# A minibinder against ribosomal RNA methyltransferase H

The target is ribosomal RNA large subunit methyltransferase H from Helicobacter sp. 15-1451: MIKIRLYCICKPEKDHFFMIAEHYQKLCRGIGVVLELHSLFSKKLHSVHKQREAKKFYDELFMPYLHDAFCVALSPNGKVVDTEQFAQFMANKSLIHCFVGGAYGLSHEFQAACHQNFSLSPLTFSHKIAHIVLCEQIYRAMSILCHHPYHK

The starting design is a 94-residue minibinder: GKLSFDWKNFTAKTQKDADKQIIELLYEALKQDNLDFLSDLLKFYIEFLRMVKSGNSNSEIERLFEDLVKKYPDYKDFLNEFLRDLKDADDDDQ

Predicted complex (target, then binder):
Amino acid sequence: MIKIRLYCICKPEKDHFFMIAEHYQKLCRGIGVVLELHSLFSKKLHSVHKQREAKKFYDELFMPYLHDAFCVALSPNGKVVDTEQFAQFMANKSLIHCFVGGAYGLSHEFQAACHQNFSLSPLTFSHKIAHIVLCEQIYRAMSILCHHPYHK
Amino acid sequence: GKLSFDWKNFTAKTQKDADKQIIELLYEALKQDNLDFLSDLLKFYIEFLRMVKSGNSNSEIERLFEDLVKKYPDYKDFLNEFLRDLKDADDDDQ
């Protein structure tokens, strides 16, 4: 059983975006994959108006989760991979932590501290779209590894 | 609806509005319990953004919509509503 924890910078809300993400969580459970959705937020982010300071708070929110897992940063600057390459990366791992930065992205220092840096697309997505795309790509990749017929 | 619409006017603000609208359409696909449609909507939106940002012609971008409607005719009304809402959001930005 593989566990994948997604960490994002957002207020926890039960909006339609979150419901779509929860749908992929349910789909992953159906193929034996535990997908956890973690919305991290700090009131300190409300008072930050500069990119460099925002990234420092992202680092502070994410730092406790760099332990005891294979850590992946997701950013447009990461290695571009297709679904099969992504699946191969996740094979033979028991716990993966994926980090999606807020509006200002992930710091270089945080990306360097991760085991891998991937890009889902060279396009810049909003953080909500990036999160949904990541959830779908995780389900698709894990379906390949489990020989489930979702991937076409 | 497709007269006088010019996808070259697609901006970062228009993309913010389009992101909201695609999330609503994805949620409609979720309510219909159609995983294939949900997945193809995501693929469609990624390709739509790529084409718009690459400066593809309006006819190429409209063909992407037509191909999606052709594959999912039961969702024709939902897809046409999305297209209309997207064009209306772009008009507000101009």

The site is mostly helical. One stretch of the target supplies H16, F17, M19, I20, H23, Y24 and L27. Another runs from a loop bearing L123, F125 and S126, through hydrophobic I129, I132 and V133, to charged E136 and R140, with Y150 nearby. The binder meets this surface with its first two helices.

All structures and binding outcomes described here are computed, not measured. Each variant is made from the working design, the best sequence up to that point.

1. Predicted binding by the I23M variant trails that of the starting design. On binder helix 1, I23 rests against target H16, F17, K128 and I129. Methionine reaches target I132 but gives up H16, suggesting that the branched, less flexible isoleucine fits this spot better.

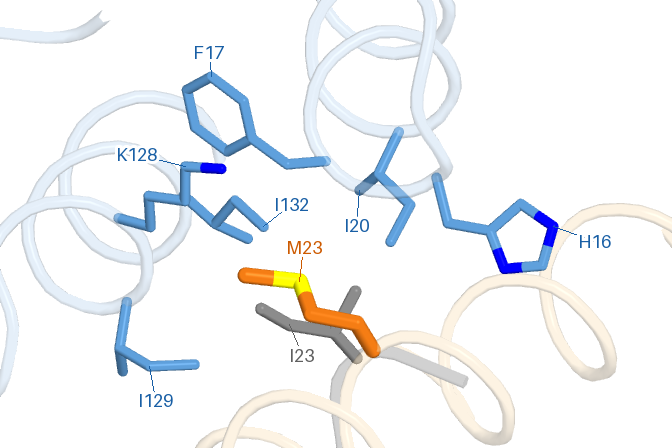
Binder swap I23M beside target H16, F17, I129 and I132, with the old side chain gray, the new one orange and target residues blue. Each close-up shows one of several predicted models, with close polar atoms joined by dashes; the text counts only contacts that most of the models share.

2. Against the target, the D19S+I23L+L30M variant is predicted to perform far worse than the working design. Serine loses the hydrogen bond from binder D19 to target S126, and leucine at 23 loses target H16 and K128. Methionine at 30 adds target I20, but the losses along helix 1 apparently outweigh it.

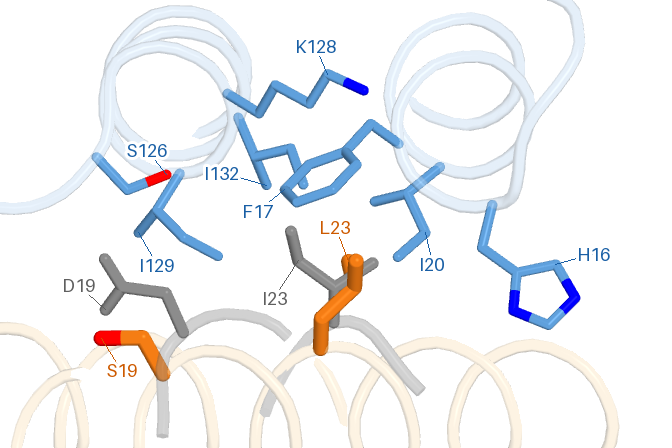
Binder swaps I23L and D19S near target H16, F17, S126, K128 and I129.

3. With D19L+E24S+Y45F on the binder, predicted affinity falls far below that of the working design. The swaps replace the carboxylates that hydrogen-bond to target S126 and H16, and remove the hydroxyl from a ring lying against target I129. The variant cannot be placed reliably, so its contacts offer no explanation.

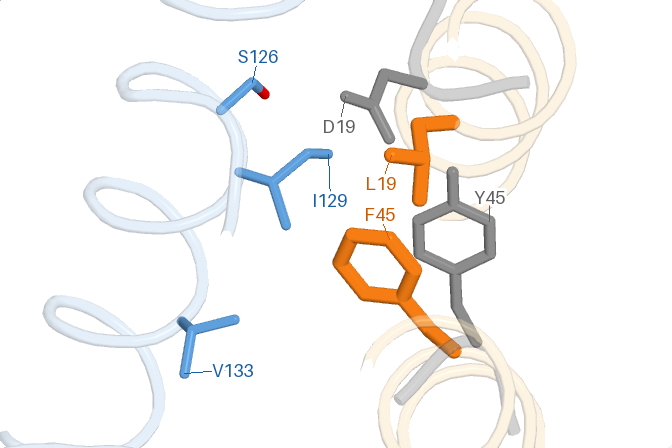
Binder swaps D19L and Y45F, overlaid on the earlier design's pose, with target S126, I129 and V133.

4. Computed binding by the E24N+Y27L+I46F variant lags far behind that of the working design. Binder E24 and Y27 ordinarily meet target H16, while I46 on helix 2 meets target F125 and V133. Phenylalanine may be too bulky there, but the binding geometry is uncertain and no swap is isolated.

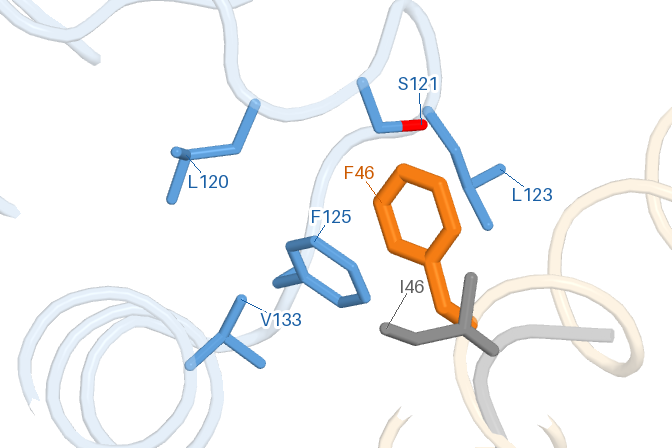
Binder swap I46F near target L123, F125 and V133.

5. The L30M variant is predicted to perform better than the working design. Leucine on helix 1 touches target H23; the longer methionine keeps that contact and extends to target I20, which binder Y27 now also reaches. Fuller burial of this hydrophobic residue probably explains the gain, and the setback in variant 2 likely came from its other swaps. L30M is carried forward.

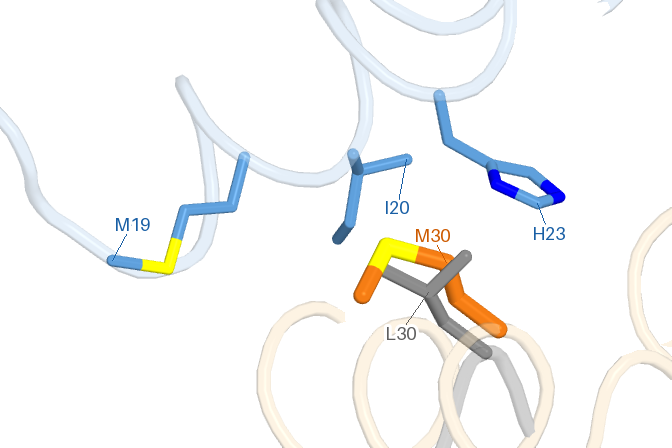
Binder swap L30M with target M19, I20 and H23.

6. With D19E+E24M+S39R, modelled affinity decreases relative to the working design. Glutamate preserves the bond to target S126, whereas methionine touches target H16 without bonding to it. On helix 2, arginine abandons serine's hydrogen bonds to target E136, R140 and Y150 and brings a positive charge close to R140, a plausible source of repulsion.

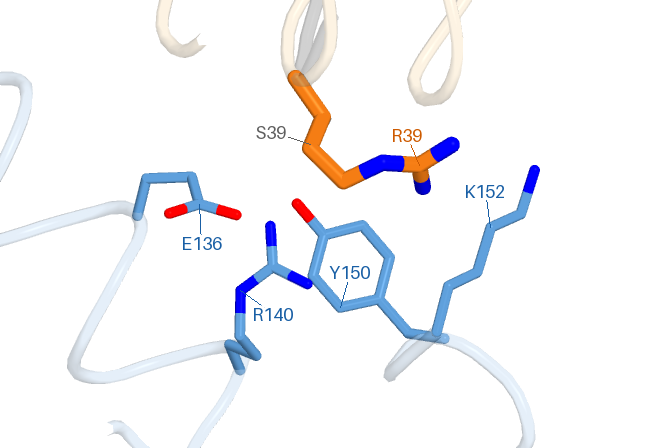
Binder swap S39R among target E136, R140, Y150 and K152.

7. Predicted binding by the E24S+D33Y+R50Q variant falls far short of the working design's. Serine only grazes target H16, glutamine loosens the contact with target L123, and the loop tyrosine finds no lasting partner. Hydrogen bonds from binder D19 to target S126 and from binder S39 to target R140 also vanish, so the damage appears widely spread.

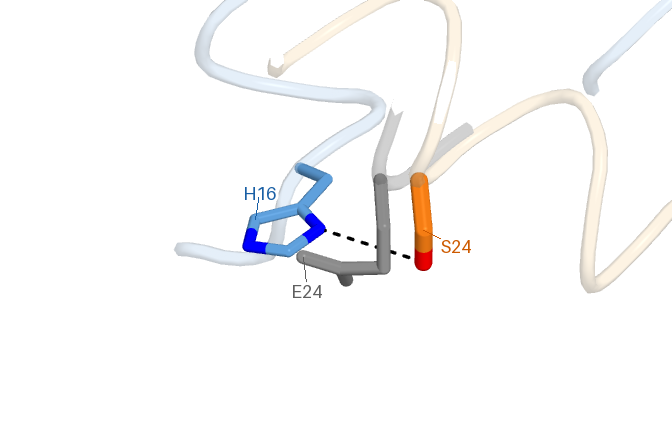
Binder swap E24S beside target H16.

8. Against the target, the L38I+S39A+D90I variant is expected to outperform the working design. Isoleucine at 38 retains target Y24, alanine trades serine's hydrogen bonds for simple packing against target E136, and position 90 on helix 4 makes no steady contact either way. Binder D33 gains a hydrogen bond to target H23, and binder L42 picks up target V133. Serine's bonds may scarcely repay the cost of shedding water, though no swap can be credited alone. All three are carried forward.

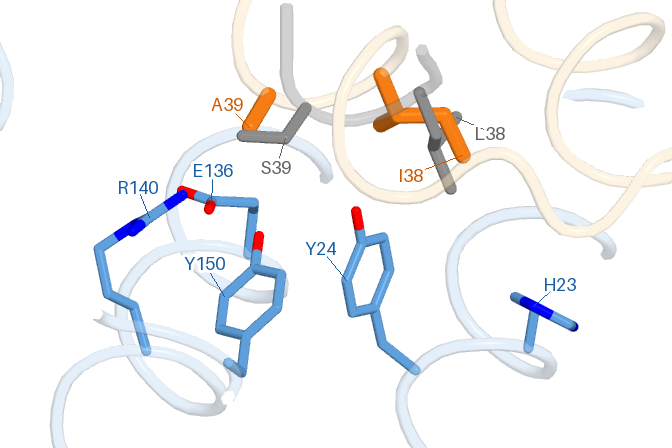
Binder swaps S39A and L38I with target H23, Y24, E136, R140 and Y150.

9. With D19G+D33N+I38V, computed affinity drops steeply from that of the working design. Glycine forfeits the hydrogen bond to target S126, asparagine forfeits the one to target H23, and the shorter valine hardly reaches target Y24. Each loss could contribute, as could glycine's tendency to loosen a helix.

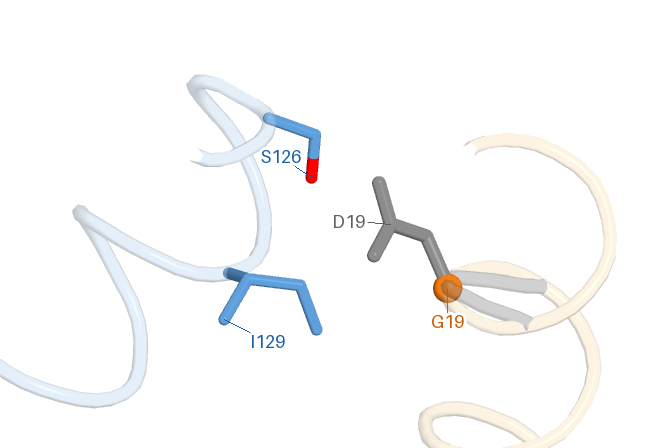
Binder swap D19G beside target S126 and I129.

10. Modelled binding by the Q15F+I22Q+I23G variant trails that of the working design by a wide margin. Binder Q15 only skims the target loop, but I22 and I23 both cover target I129. No dependable pose emerges; stripping hydrophobic surface from the middle of helix 1 is a reasonable suspect.

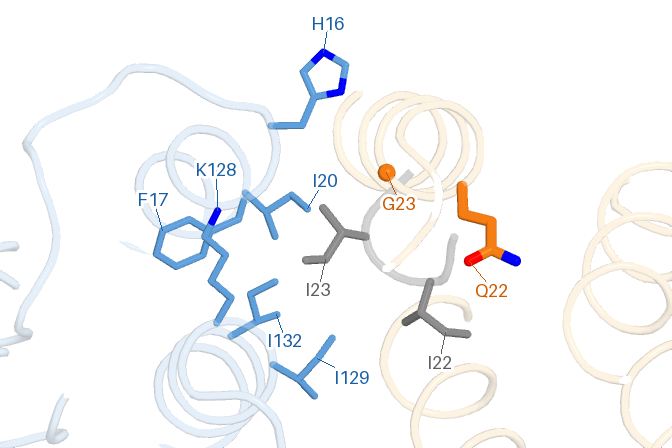
Binder swaps I23G and I22Q, overlaid on the earlier design's pose, with target H16, F17, K128 and I129.

11. The L35V+Y45R+L49F variant is predicted to perform worse than the working design. All three swaps lie on helix 2. Valine maintains contact with target L27 and Y150, arginine meets target F125 where tyrosine met I129, and phenylalanine at 49 loses leucine's hold on F125. The altered contacts point tentatively to the latter two swaps.

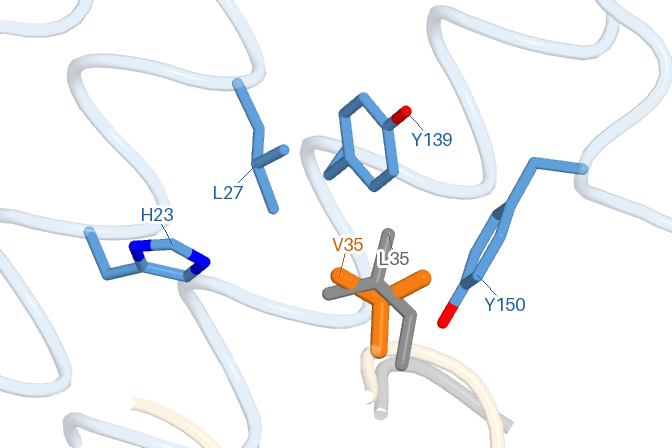
Binder swap L35V among target H23, L27, Y139 and Y150.

12. With Q15F+Y27S+L49M, expected affinity decreases sharply relative to the working design. Binder Y27 spans target H16, M19 and I20, a surface serine is too small to cover. The other swaps alter side chains near target F125, however, and without a trustworthy pose the cause stays open.

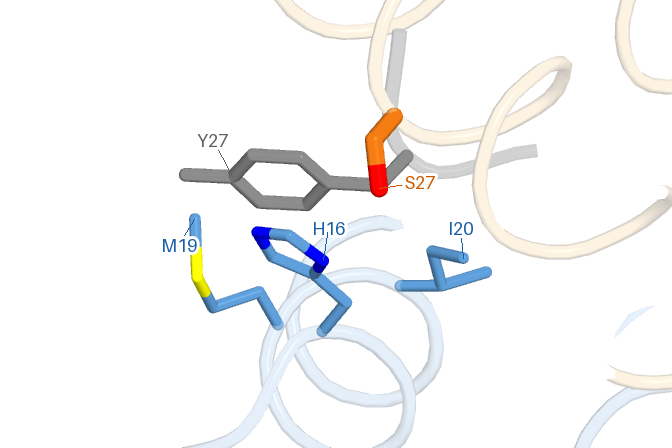
Binder swap Y27S with target H16, M19 and I20.

13. Predicted binding by the Y45R variant is weaker than that of the working design. As in variant 11, the side chain leaves target I129 for F125. New contacts from binder D19 to target S126 and binder L49 to target L123 do not compensate. An aromatic ring seems a better cover for I129 than a flexible, charged chain.

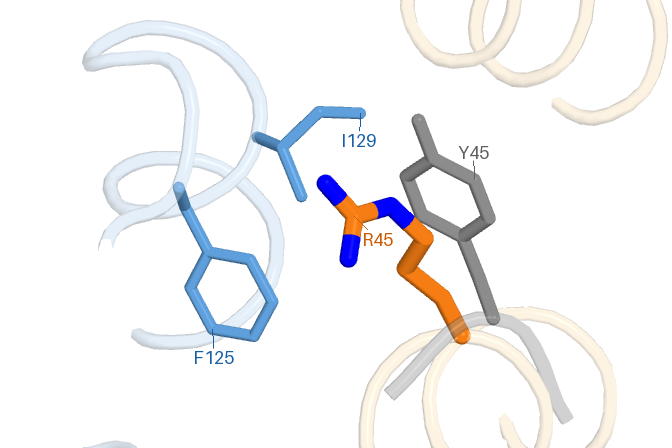
Binder swap Y45R beside target F125 and I129.

14. Against the target, the I23V+L26F+A39V variant is computed to perform far worse than the working design. The swaps shorten the side chain facing target F17, enlarge the one facing target I20 and I132, and add branching beside target E136. A shape mismatch is plausible, but the variant's placement is too uncertain to show one.

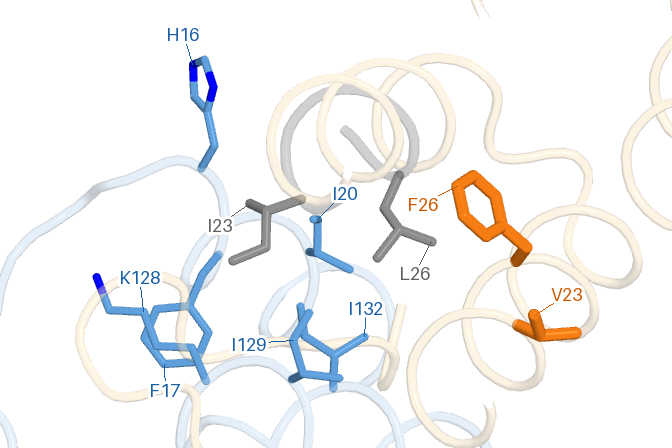
Binder swaps I23V and L26F, overlaid on the earlier design's pose, with target F17, I20, I129 and I132.

15. With Y27F, predicted affinity roughly matches that of the working design. Phenylalanine covers target H16, M19 and I20 just as tyrosine does, implying that the ring does the work and the hydroxyl adds little. The working design keeps tyrosine.

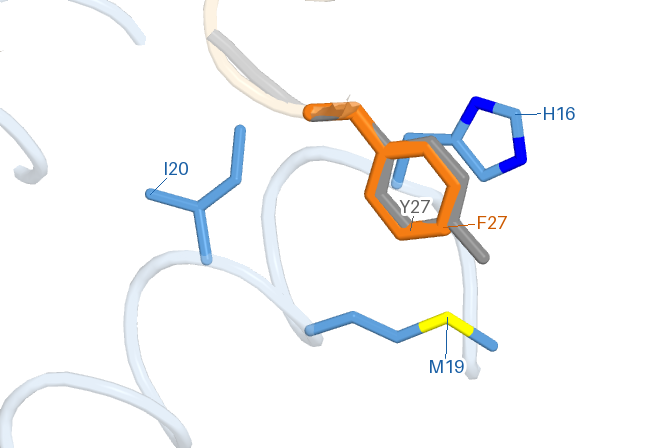
Binder swap Y27F with target H16, M19 and I20.

16. Modelled binding by the L35N variant resembles that of the working design. Asparagine keeps target L27, loses target Y150 and hydrogen-bonds to target H23, while binder D33 gives up its own bond to that histidine. Gains and losses appear to cancel, and leucine stays.

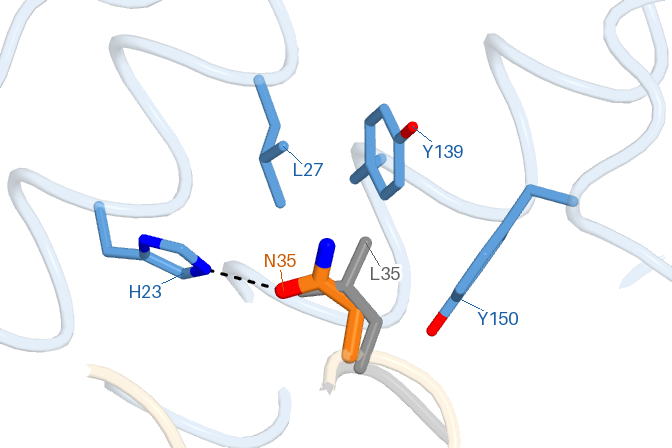
Binder swap L35N among target H23, L27, Y139 and Y150.

The best design is variant 8, which carries L30M+L38I+S39A+D90I, has a confidently modelled interface and is predicted to bind far better than the start: GKLSFDWKNFTAKTQKDADKQIIELLYEAMKQDNLDFIADLLKFYIEFLRMVKSGNSNSEIERLFEDLVKKYPDYKDFLNEFLRDLKDAIDDDQ

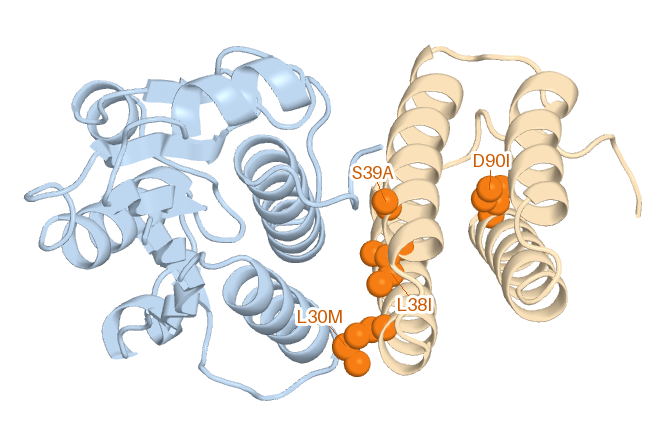
The final complex, with the target pale blue, the binder pale orange and side chains that differ from the start as orange spheres.

The predictions favor a closely fitted hydrophobic face with hydrogen bonds at its edges. On binder helix 1, that means isoleucines at 22 and 23 over target I129, leucine at 26 against target I20 and I132, and an aromatic ring at 27 and methionine at 30, both reaching I20. On helix 2, the favored design sets I38 against target Y24, small A39 against target E136, L42 against target I132 and V133, Y45 against target I129, and I46 and L49 against target F125. Binder D19, E24 and D33 supply hydrogen bonds to target S126, H16 and H23 respectively, although their value is inferred only from combined swaps.

Binder position 27 tolerates phenylalanine, and position 35 tolerates asparagine. The predictions argue directly against methionine at 23 and arginine at 45. Less directly, they discourage cutting back the side chains at 19, 23, 24 and 27, or placing a positive charge beside target R140.